The target is an EsaB/YukD family protein from Gemmiger.

Target sequence: MILVEVSVPALGHSYDFELEETARVELLIREMVETICQKERLQAFEEGQPFSLYSPEGRARLDPQGTLARNGVRAGQQLLLL

Starting minibinder sequence: MTKEEIKEEAKKEVEKMSPDELKEMLEGNGDLDSAVAEFIAKSEDPEELYAQVLLQMALRLQLQ

Modelled complex:
Amino acid sequence: MILVEVSVPALGHSYDFELEETARVELLIREMVETICQKERLQAFEEGQPFSLYSPEGRARLDPQGTLARNGVRAGQQLLLL
Amino acid sequence: MTKEEIKEEAKKEVEKMSPDELKEMLEGNGDLDSAVAEFIAKSEDPEELYAQVLLQMALRLQLQ
Repeated sequence: MILVEVSVPALGHSYDFELEETARVELLIREMVETICQKERLQAFEEGQPFSLYSPEGRARLDPQGTLARNGVRAGQQLLLL
Repeated sequence: MTKEEIKEEAKKEVEKMSPDELKEMLEGNGDLDSAVAEFIAKSEDPEELYAQVLLQMALRLQLQ
């Protein structure tokens, strides 16, 4: 588990997530979107929204088939959910 | 607007702005911190990322 700050432009907010760095990025995106939708009582972020996760520090879109660890994400990093 | 219309609008807006102008707009109107705004403005494909921001802002307005 690593703690990261995830910026979500759609909501104008950032959220802190503790994420399993060995989990697949596509699963983490789905779980984060579901958690945010539940917290904010949103329907627009329903399952199936085409979000990606980006690393500003790594200057890259994370490979959704890889893990946070394989993409070089470390604790305390800022990510972008877009 | 359709996804294609949003992408076309994003292309037109990016062409009108320098990277610094886009960053400032994202910080202000998008309420993004500097590191995120700079990443988008200086990305390989700022038209695509800006289009995604516009799509998400449209979703945000539906919630208001």

All structures and binding effects described here are computed estimates that only experiments could confirm.

## Candidate 1

The binder receives Asp45→Glu, Leu49→Ile and Arg60→Leu, and predicted affinity falls. In the starting design, helix 4 sets Leu49 against the target's Tyr54 and Leu82, and Arg60 against its Ala10 and Leu11, while loop residue Asp45 has no stable partner. The candidate cannot be placed reliably on the target, so its contacts offer no explanation. The starting sequence remains the working design, the best so far and the basis for each comparison.

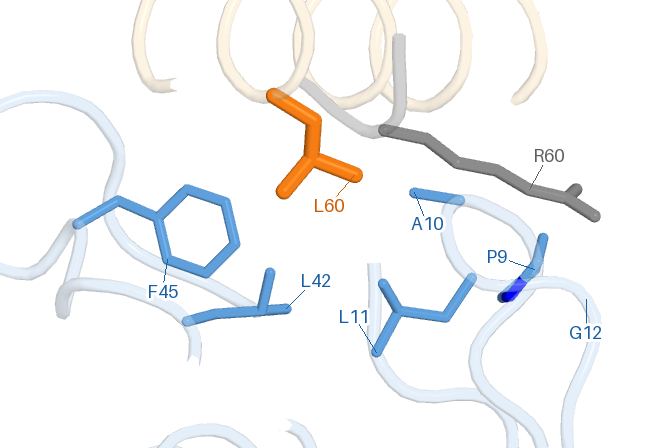
Arg60→Leu near target Ala10 and Leu11, with the old side chain gray, the new one orange and target residues blue. Throughout, dashed lines are the polar contacts of just the one model drawn; the text goes by what most predictions agree on, which may be fewer bonds.

## Candidate 2

With Val53→Ile, Leu59→Phe and Leu63→Phe, the binder ranks worse. All three lie in helix 4, where Val53 meets target Leu82, Leu59 grazes target Gln49 and Leu63 rests on target Ala44. Each substitution adds bulk, so crowding is conceivable, but no dependable model of the complex emerges to show it.

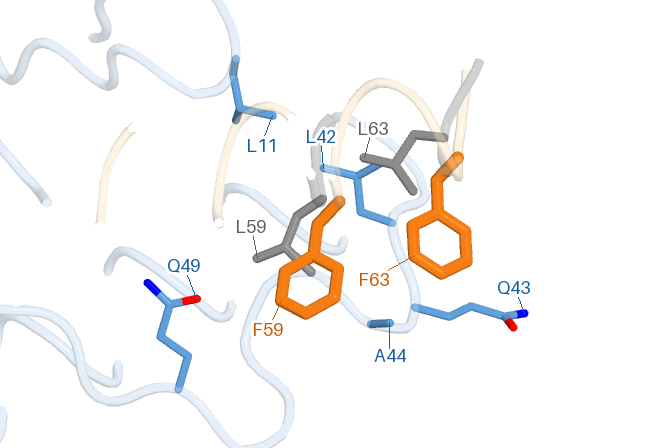
Leu63→Phe and Leu59→Phe near target Ala44 and Gln49.

## Candidate 3

Phe39→Leu, Ile40→Phe and Leu63→Tyr give a poorer predicted binder. Phe39, in helix 3, lies against the target's Tyr54, Pro56, Arg59 and Leu80, and its neighbor Ile40 also touches Leu80. Leucine may cover this patch less well than a flat ring does. However, the binding arrangement is uncertain, and the two added rings could also be responsible.

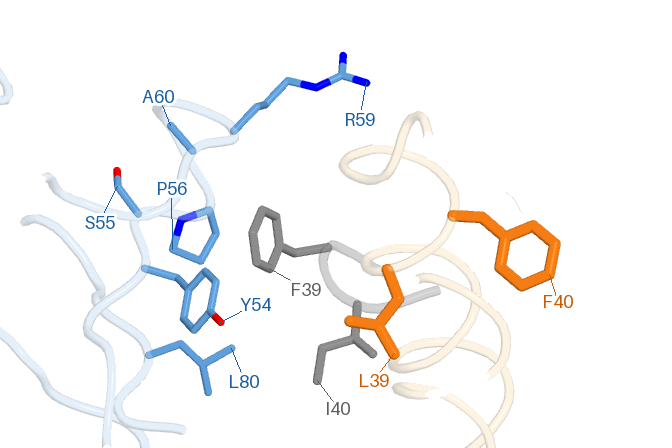
Phe39→Leu and Ile40→Phe, overlaid on the earlier pose beside target Tyr54, Pro56 and Leu80.

## Candidate 4

Leu32→Met, Val36→Asp and Leu59→Lys are together predicted to diminish binding. Binder loop residue Leu32 normally sits on target Pro9, and Val36 of helix 3 on target Gln78 and Leu80. Pressing a carboxylate against leucine costs hydration with little in return, which makes Asp36 a suspect, although the new contacts cannot be determined.

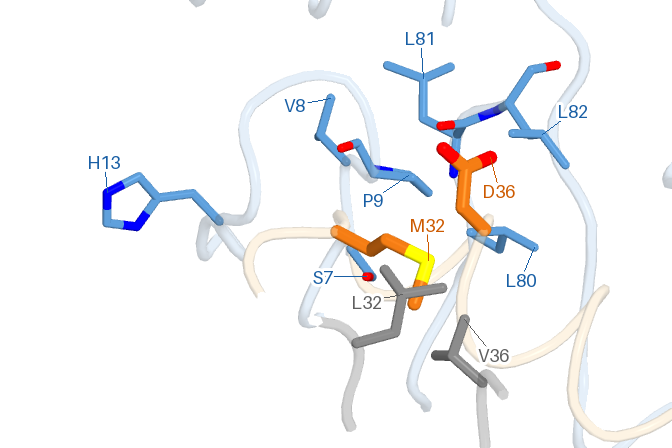
Val36→Asp and Leu32→Met, superimposed on the earlier pose near target Pro9 and Leu80.

## Candidate 5

After Ala35→Val, Gln56→Met and Leu63→Glu, predicted affinity is lower. The binder's Ala35 only brushes target Pro56 and Gln78, whereas its Gln56 nestles among target Ala10, Phe51 and Leu82. Methionine gives up a polar amide, and glutamate brings charge to a nonpolar contact with target Ala44. Either might matter, but the modelled placement is too doubtful to tell.

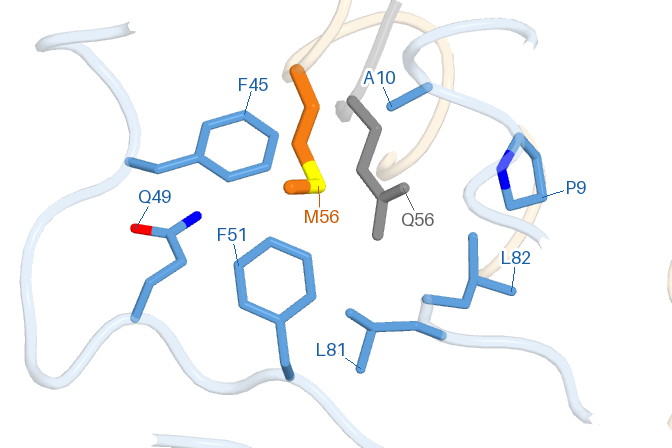
Gln56→Met among target Ala10, Phe51 and Leu82.

## Candidate 6

This candidate carries Val36→Gln, Phe39→Trp and Leu63→Met, and it ranks worse. The first two alter the face of helix 3 that covers target Leu80, and the third alters the contact with target Ala44. Glutamine is longer and more polar than valine, and tryptophan needs more room than phenylalanine. A poorer fit is plausible, though no trustworthy pose is available.

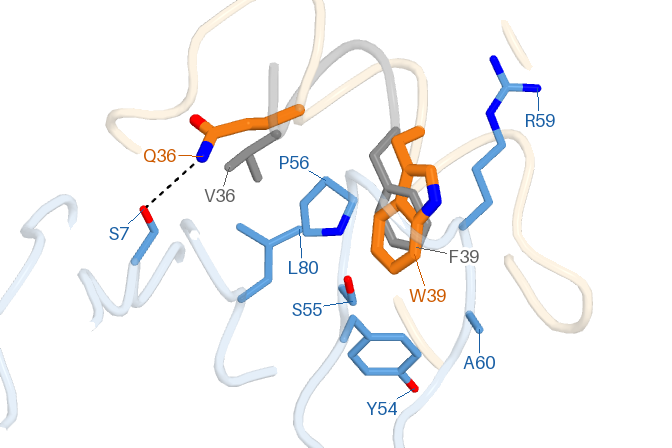
Phe39→Trp and Val36→Gln near target Tyr54, Pro56 and Leu80.

## Candidate 7

Asp31→Asn, Asp33→Met and Phe39→Met lower predicted affinity. The binder's two loop aspartates only skim the target, at Gly12 and Gln78 respectively, so replacing the Phe39 ring with a flexible chain puts more packing at risk. That remains an inference, since this candidate also lacks a well-defined position on the target. None of the substitutions so far is kept.

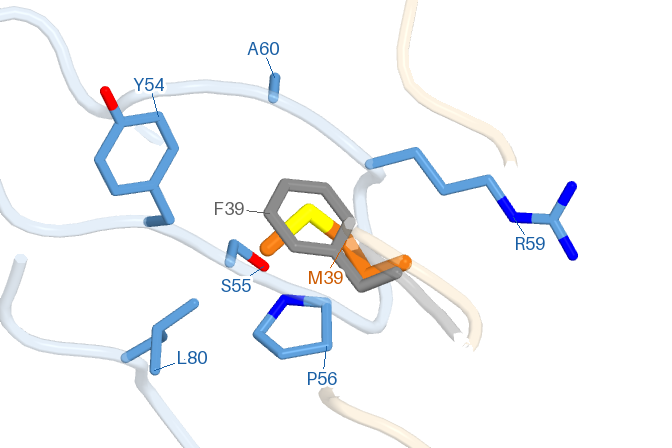
Phe39→Met beside target Tyr54, Pro56, Arg59 and Leu80.

## Candidate 8

With Asp31→Asn, Lys42→Glu and Arg60→Leu, predicted affinity rises. Asn31 turns a glancing contact with target Gly12 into a hydrogen bond to the backbone of target Pro9. In helix 3, Lys42 had no lasting partner, but the oppositely charged Glu42 forms a salt bridge with target Arg59. Leu60 keeps target Leu11 and exchanges Ala10 for Phe45, a setting well suited to a hydrophobic side chain. Binder Gln56 also loses target Ala10.

All three substitutions enter the working design, and none can be credited alone. Asn31 and Leu60 have each appeared in a lower-ranking candidate, which shows how little a combined result says about one member.

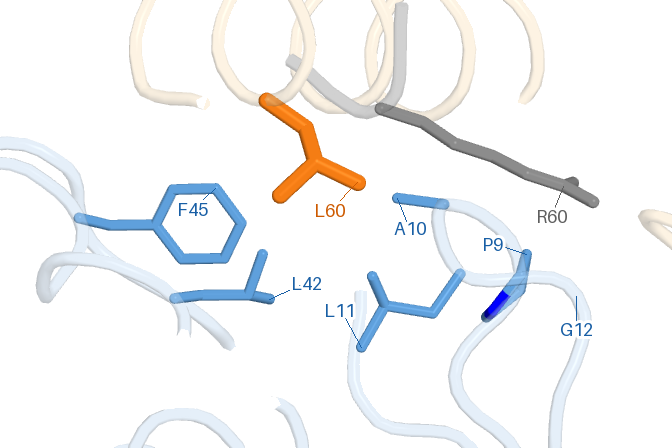
Arg60→Leu near target Ala10, Leu11 and Phe45.

## Candidate 9

Asp33→His, Phe39→Tyr and Glu42→Ala make predicted affinity fall sharply. In the working design, Asp33 hydrogen-bonds to target Gln78 and Glu42 pairs with target Arg59. Alanine cannot make that salt bridge, and tyrosine adds a hydroxyl to the ring lying on target Tyr54 and Leu80. With no credible pose, these possible costs cannot be separated.

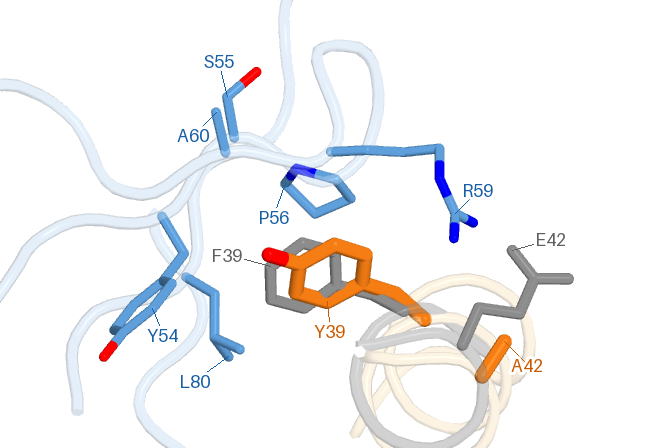
Phe39→Tyr and Glu42→Ala near target Tyr54, Arg59 and Leu80.

## Candidate 10

Asp33→Asn, Glu42→His and Leu60→Tyr leave predicted affinity about the same. Asn33 preserves the hydrogen bond to target Gln78, but His42 lets go of target Arg59. Tyr60 keeps target Leu11 and touches Leu42 in place of Phe45. Elsewhere, binder Asn31 loses its backbone hydrogen bond, while Ile40 and Gln56 pick up target Leu80 and Ala10, respectively. Gains may offset losses, and the salt bridge appears dispensable in this combination. The working design stays unchanged.

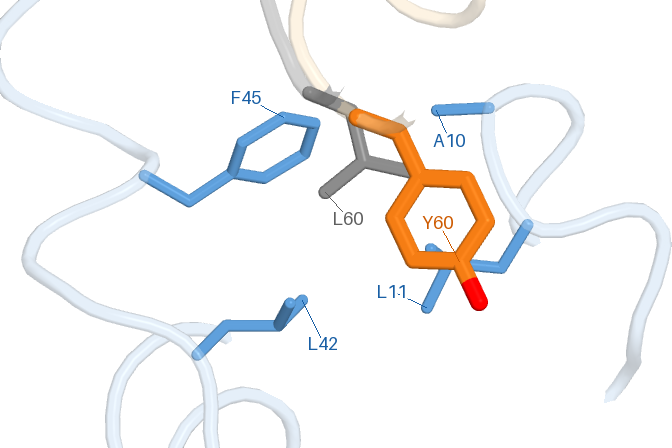
Leu60→Tyr beside target Leu11, Leu42 and Phe45.

## Candidate 11

The binder ranks worse with Leu49→Phe, Leu59→Ala and Leu60→Phe. These helix 4 leucines contact target Tyr54 and Leu82, target Gln49, and target Leu11 and Phe45, respectively. Since tyrosine was tolerated at position 60, crowding at 49 or lost packing at 59 seems a likelier cause than the ring at 60. The complex is too uncertain to check.

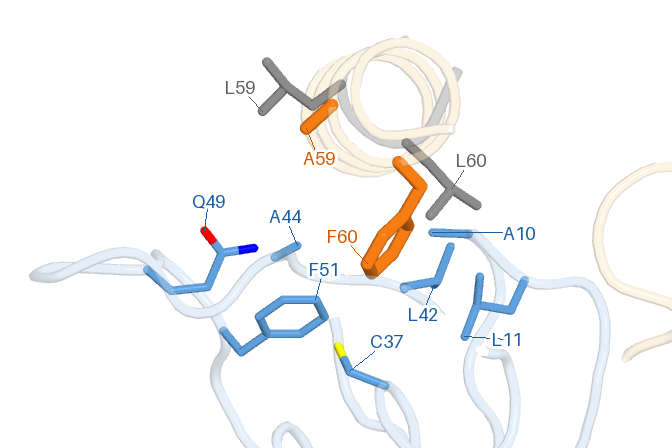
Leu60→Phe and Leu59→Ala near target Leu11, Leu42 and Gln49.

## Candidate 12

Ala35→Leu, Glu42→Pro and Gln56→Asn yield a much poorer predicted binder. Leucine adds bulk where alanine just reached target Gln78, and asparagine shortens the side chain resting on target Phe51 and Leu82. Proline removes the charge facing target Arg59 and, lacking a backbone NH, may distort helix 3. No reliable bound structure distinguishes these explanations.

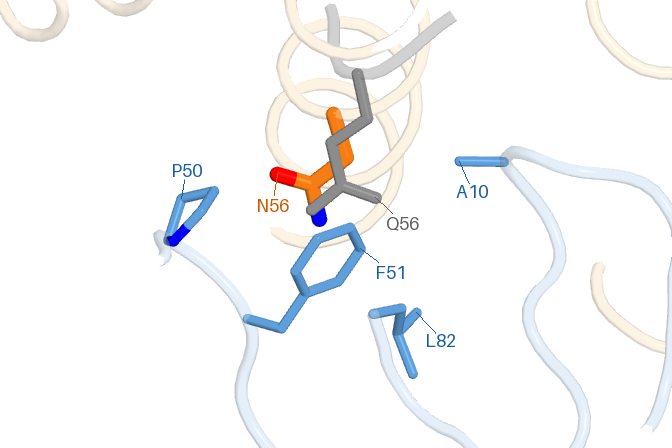
Gln56→Asn near target Phe51 and Leu82.

## Candidate 13

Asn29→Lys, Val36→Ala and Leu55→Phe are predicted to boost binding greatly. Position 29, in helix 2, has no consistent target contact before or after. Ala36 retains valine's contact with target Leu80, and Phe55 in helix 4 packs against target Gln49, which leucine scarcely reached. Binder Phe39 also gains target Ala60.

Alanine is small and favors helices, so it may let helix 3 settle more snugly, while the ring at 55 offers a broader packing surface. These modest contact changes only partly explain so large a gain. All three substitutions join the working design.

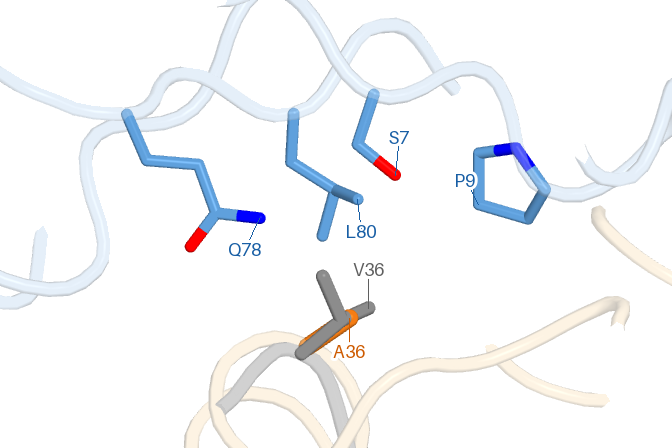
Val36→Ala near target Gln78 and Leu80.

## Candidate 14

With Ser18→Thr, Ile40→Met and Asp45→Glu, predicted affinity is much lower. Binder loop positions 18 and 45 make no steady target contact in either form. Ile40 has none in the working design either, and Met40 only grazes target Leu82. Binder Phe39 loses target Ala60, hinting at a shift in helix 3, but the contacts do not account for the size of the drop.

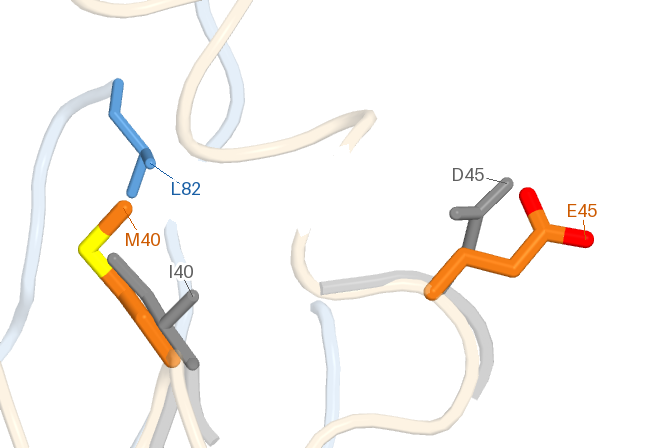
Ile40→Met and Asp45→Glu, shown with target Leu82.

## Candidate 15

Asp33→Asn, Gln56→Arg and Leu60→Glu produce a candidate that ranks worse. Arg56 keeps glutamine's contacts with target Phe51 and Leu82, adds Ala10, Phe45 and Gln49, and hydrogen-bonds to the target backbone at Gln49 and Pro50. Binder Lys7 and Asn31 gain hydrogen bonds too, to target Gln49 and the Ala10 backbone.

However, Asn33 loses the hydrogen bond to target Gln78, binder Gln52 leaves target Leu82, and Glu60 puts a charge against the target's hydrophobic Leu11, Leu42 and Phe45. Stripping water from the new charges may cost more than the added contacts repay. A busier interface need not rank higher.

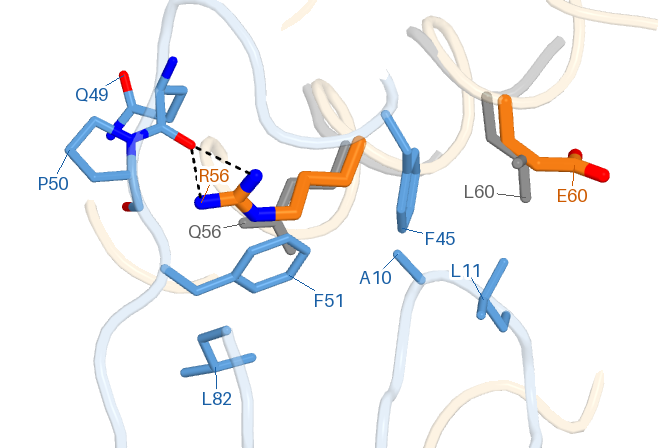
Gln56→Arg and Leu60→Glu among target Leu11, Phe45, Gln49 and Phe51.

## Candidate 16

Asp33→Lys, Asp45→Glu and Leu49→Ile raise predicted affinity substantially. The charge reversal at 33 trades a hydrogen bond with target Gln78 for a salt bridge with target Glu5. Ile49 keeps leucine's partners, target Tyr54 and Leu82, and Glu45 stays clear of the interface. Binder Asn31 moves its hydrogen bond from the target's Pro9 backbone to that of Gly12, and binder Lys3 gains one to the backbone of target Ala44.

The new charge pair is an appealing explanation, particularly as the other two substitutions featured in the lower-ranking candidate 1, but Lys33 is never tested alone. The working design takes all three.

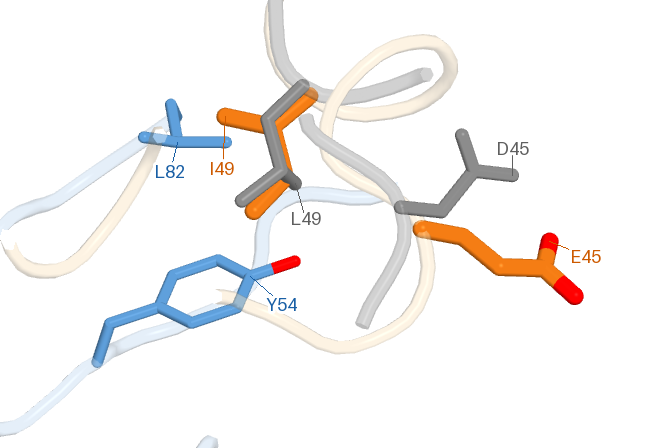
Leu49→Ile and Asp45→Glu, shown with target Tyr54 and Leu82.

## Candidate 17

After Asn31→Gln, Gln52→Ala and Leu63→Phe, the binder ranks far worse. In the working design, Asn31 fits against target Gly12 and bonds to its backbone, a geometry that a longer amide may miss. Gln52 of helix 4 touches target Leu82 and hydrogen-bonds to target Gln49 and the Pro50 backbone, bonds an alanine side chain cannot make. Phenylalanine enlarges the residue lying on target Ala44 and Phe45. The candidate's pose is unresolved, so these reasons stay tentative.

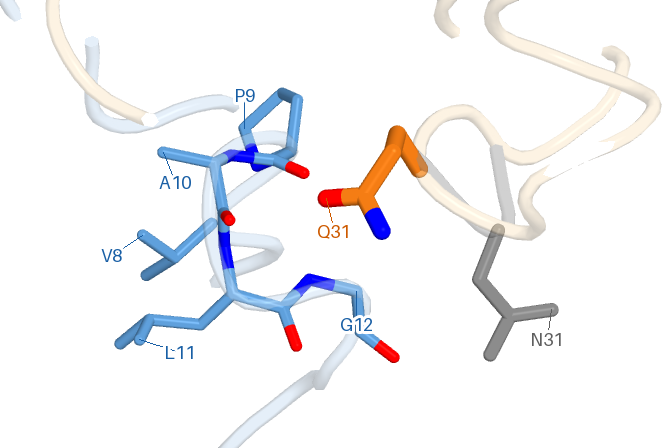
Asn31→Gln, laid onto the earlier pose near target Pro9 and Gly12.

## What the predictions favor

Candidate 16 is the best design overall, combining the substitutions of candidates 8, 13 and 16. Its predicted affinity is far higher than that of the starting design, and its interface is modelled with confidence.

Final sequence: MTKEEIKEEAKKEVEKMSPDELKEMLEGKGNLKSAAAEFIAESEEPEEIYAQVLFQMALLLQLQ

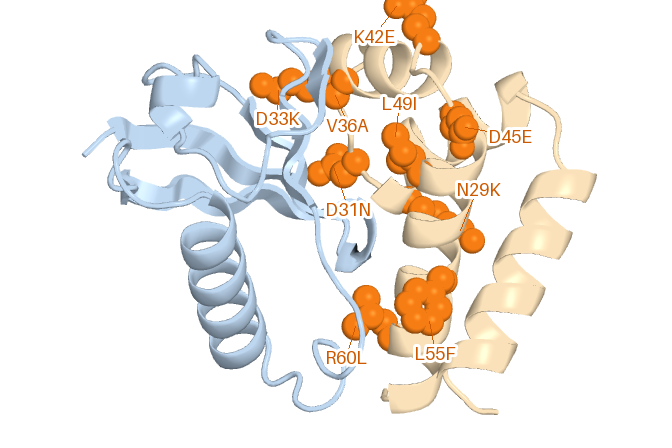
The final complex, with the target pale blue, the binder pale orange and side chains that differ from the start as orange spheres.

The predictions favor a largely hydrophobic contact surface on binder helices 3 and 4. Helix 3 supplies the Phe39 ring for the patch around target Tyr54, Pro56 and Leu80, with small Ala36 and aliphatic Ile40 also on Leu80. Helix 4 sets branched Ile49 and Val53 on target Leu82, Phe55 on target Gln49, and leucines 59, 60 and 63 around target Phe45. From the loop, Leu32 covers target Pro9 and Leu80.

Polar side chains are favored where they have a matching partner: Asn31 for the target's Gly12 backbone, and Gln52 and Gln56 for target Gln49. Positive Lys33 complements target Glu5, and negative Glu42 complements target Arg59, though this last pairing appears replaceable.

The results argue against acidic residues on the nonpolar contacts at binder positions 36, 60 and 63, and against proline in helix 3. Every candidate replacing Phe39, Gln56 or Leu63 also ranks lower. Because substitutions always come in groups, these cautions are patterns in the predictions rather than isolated effects.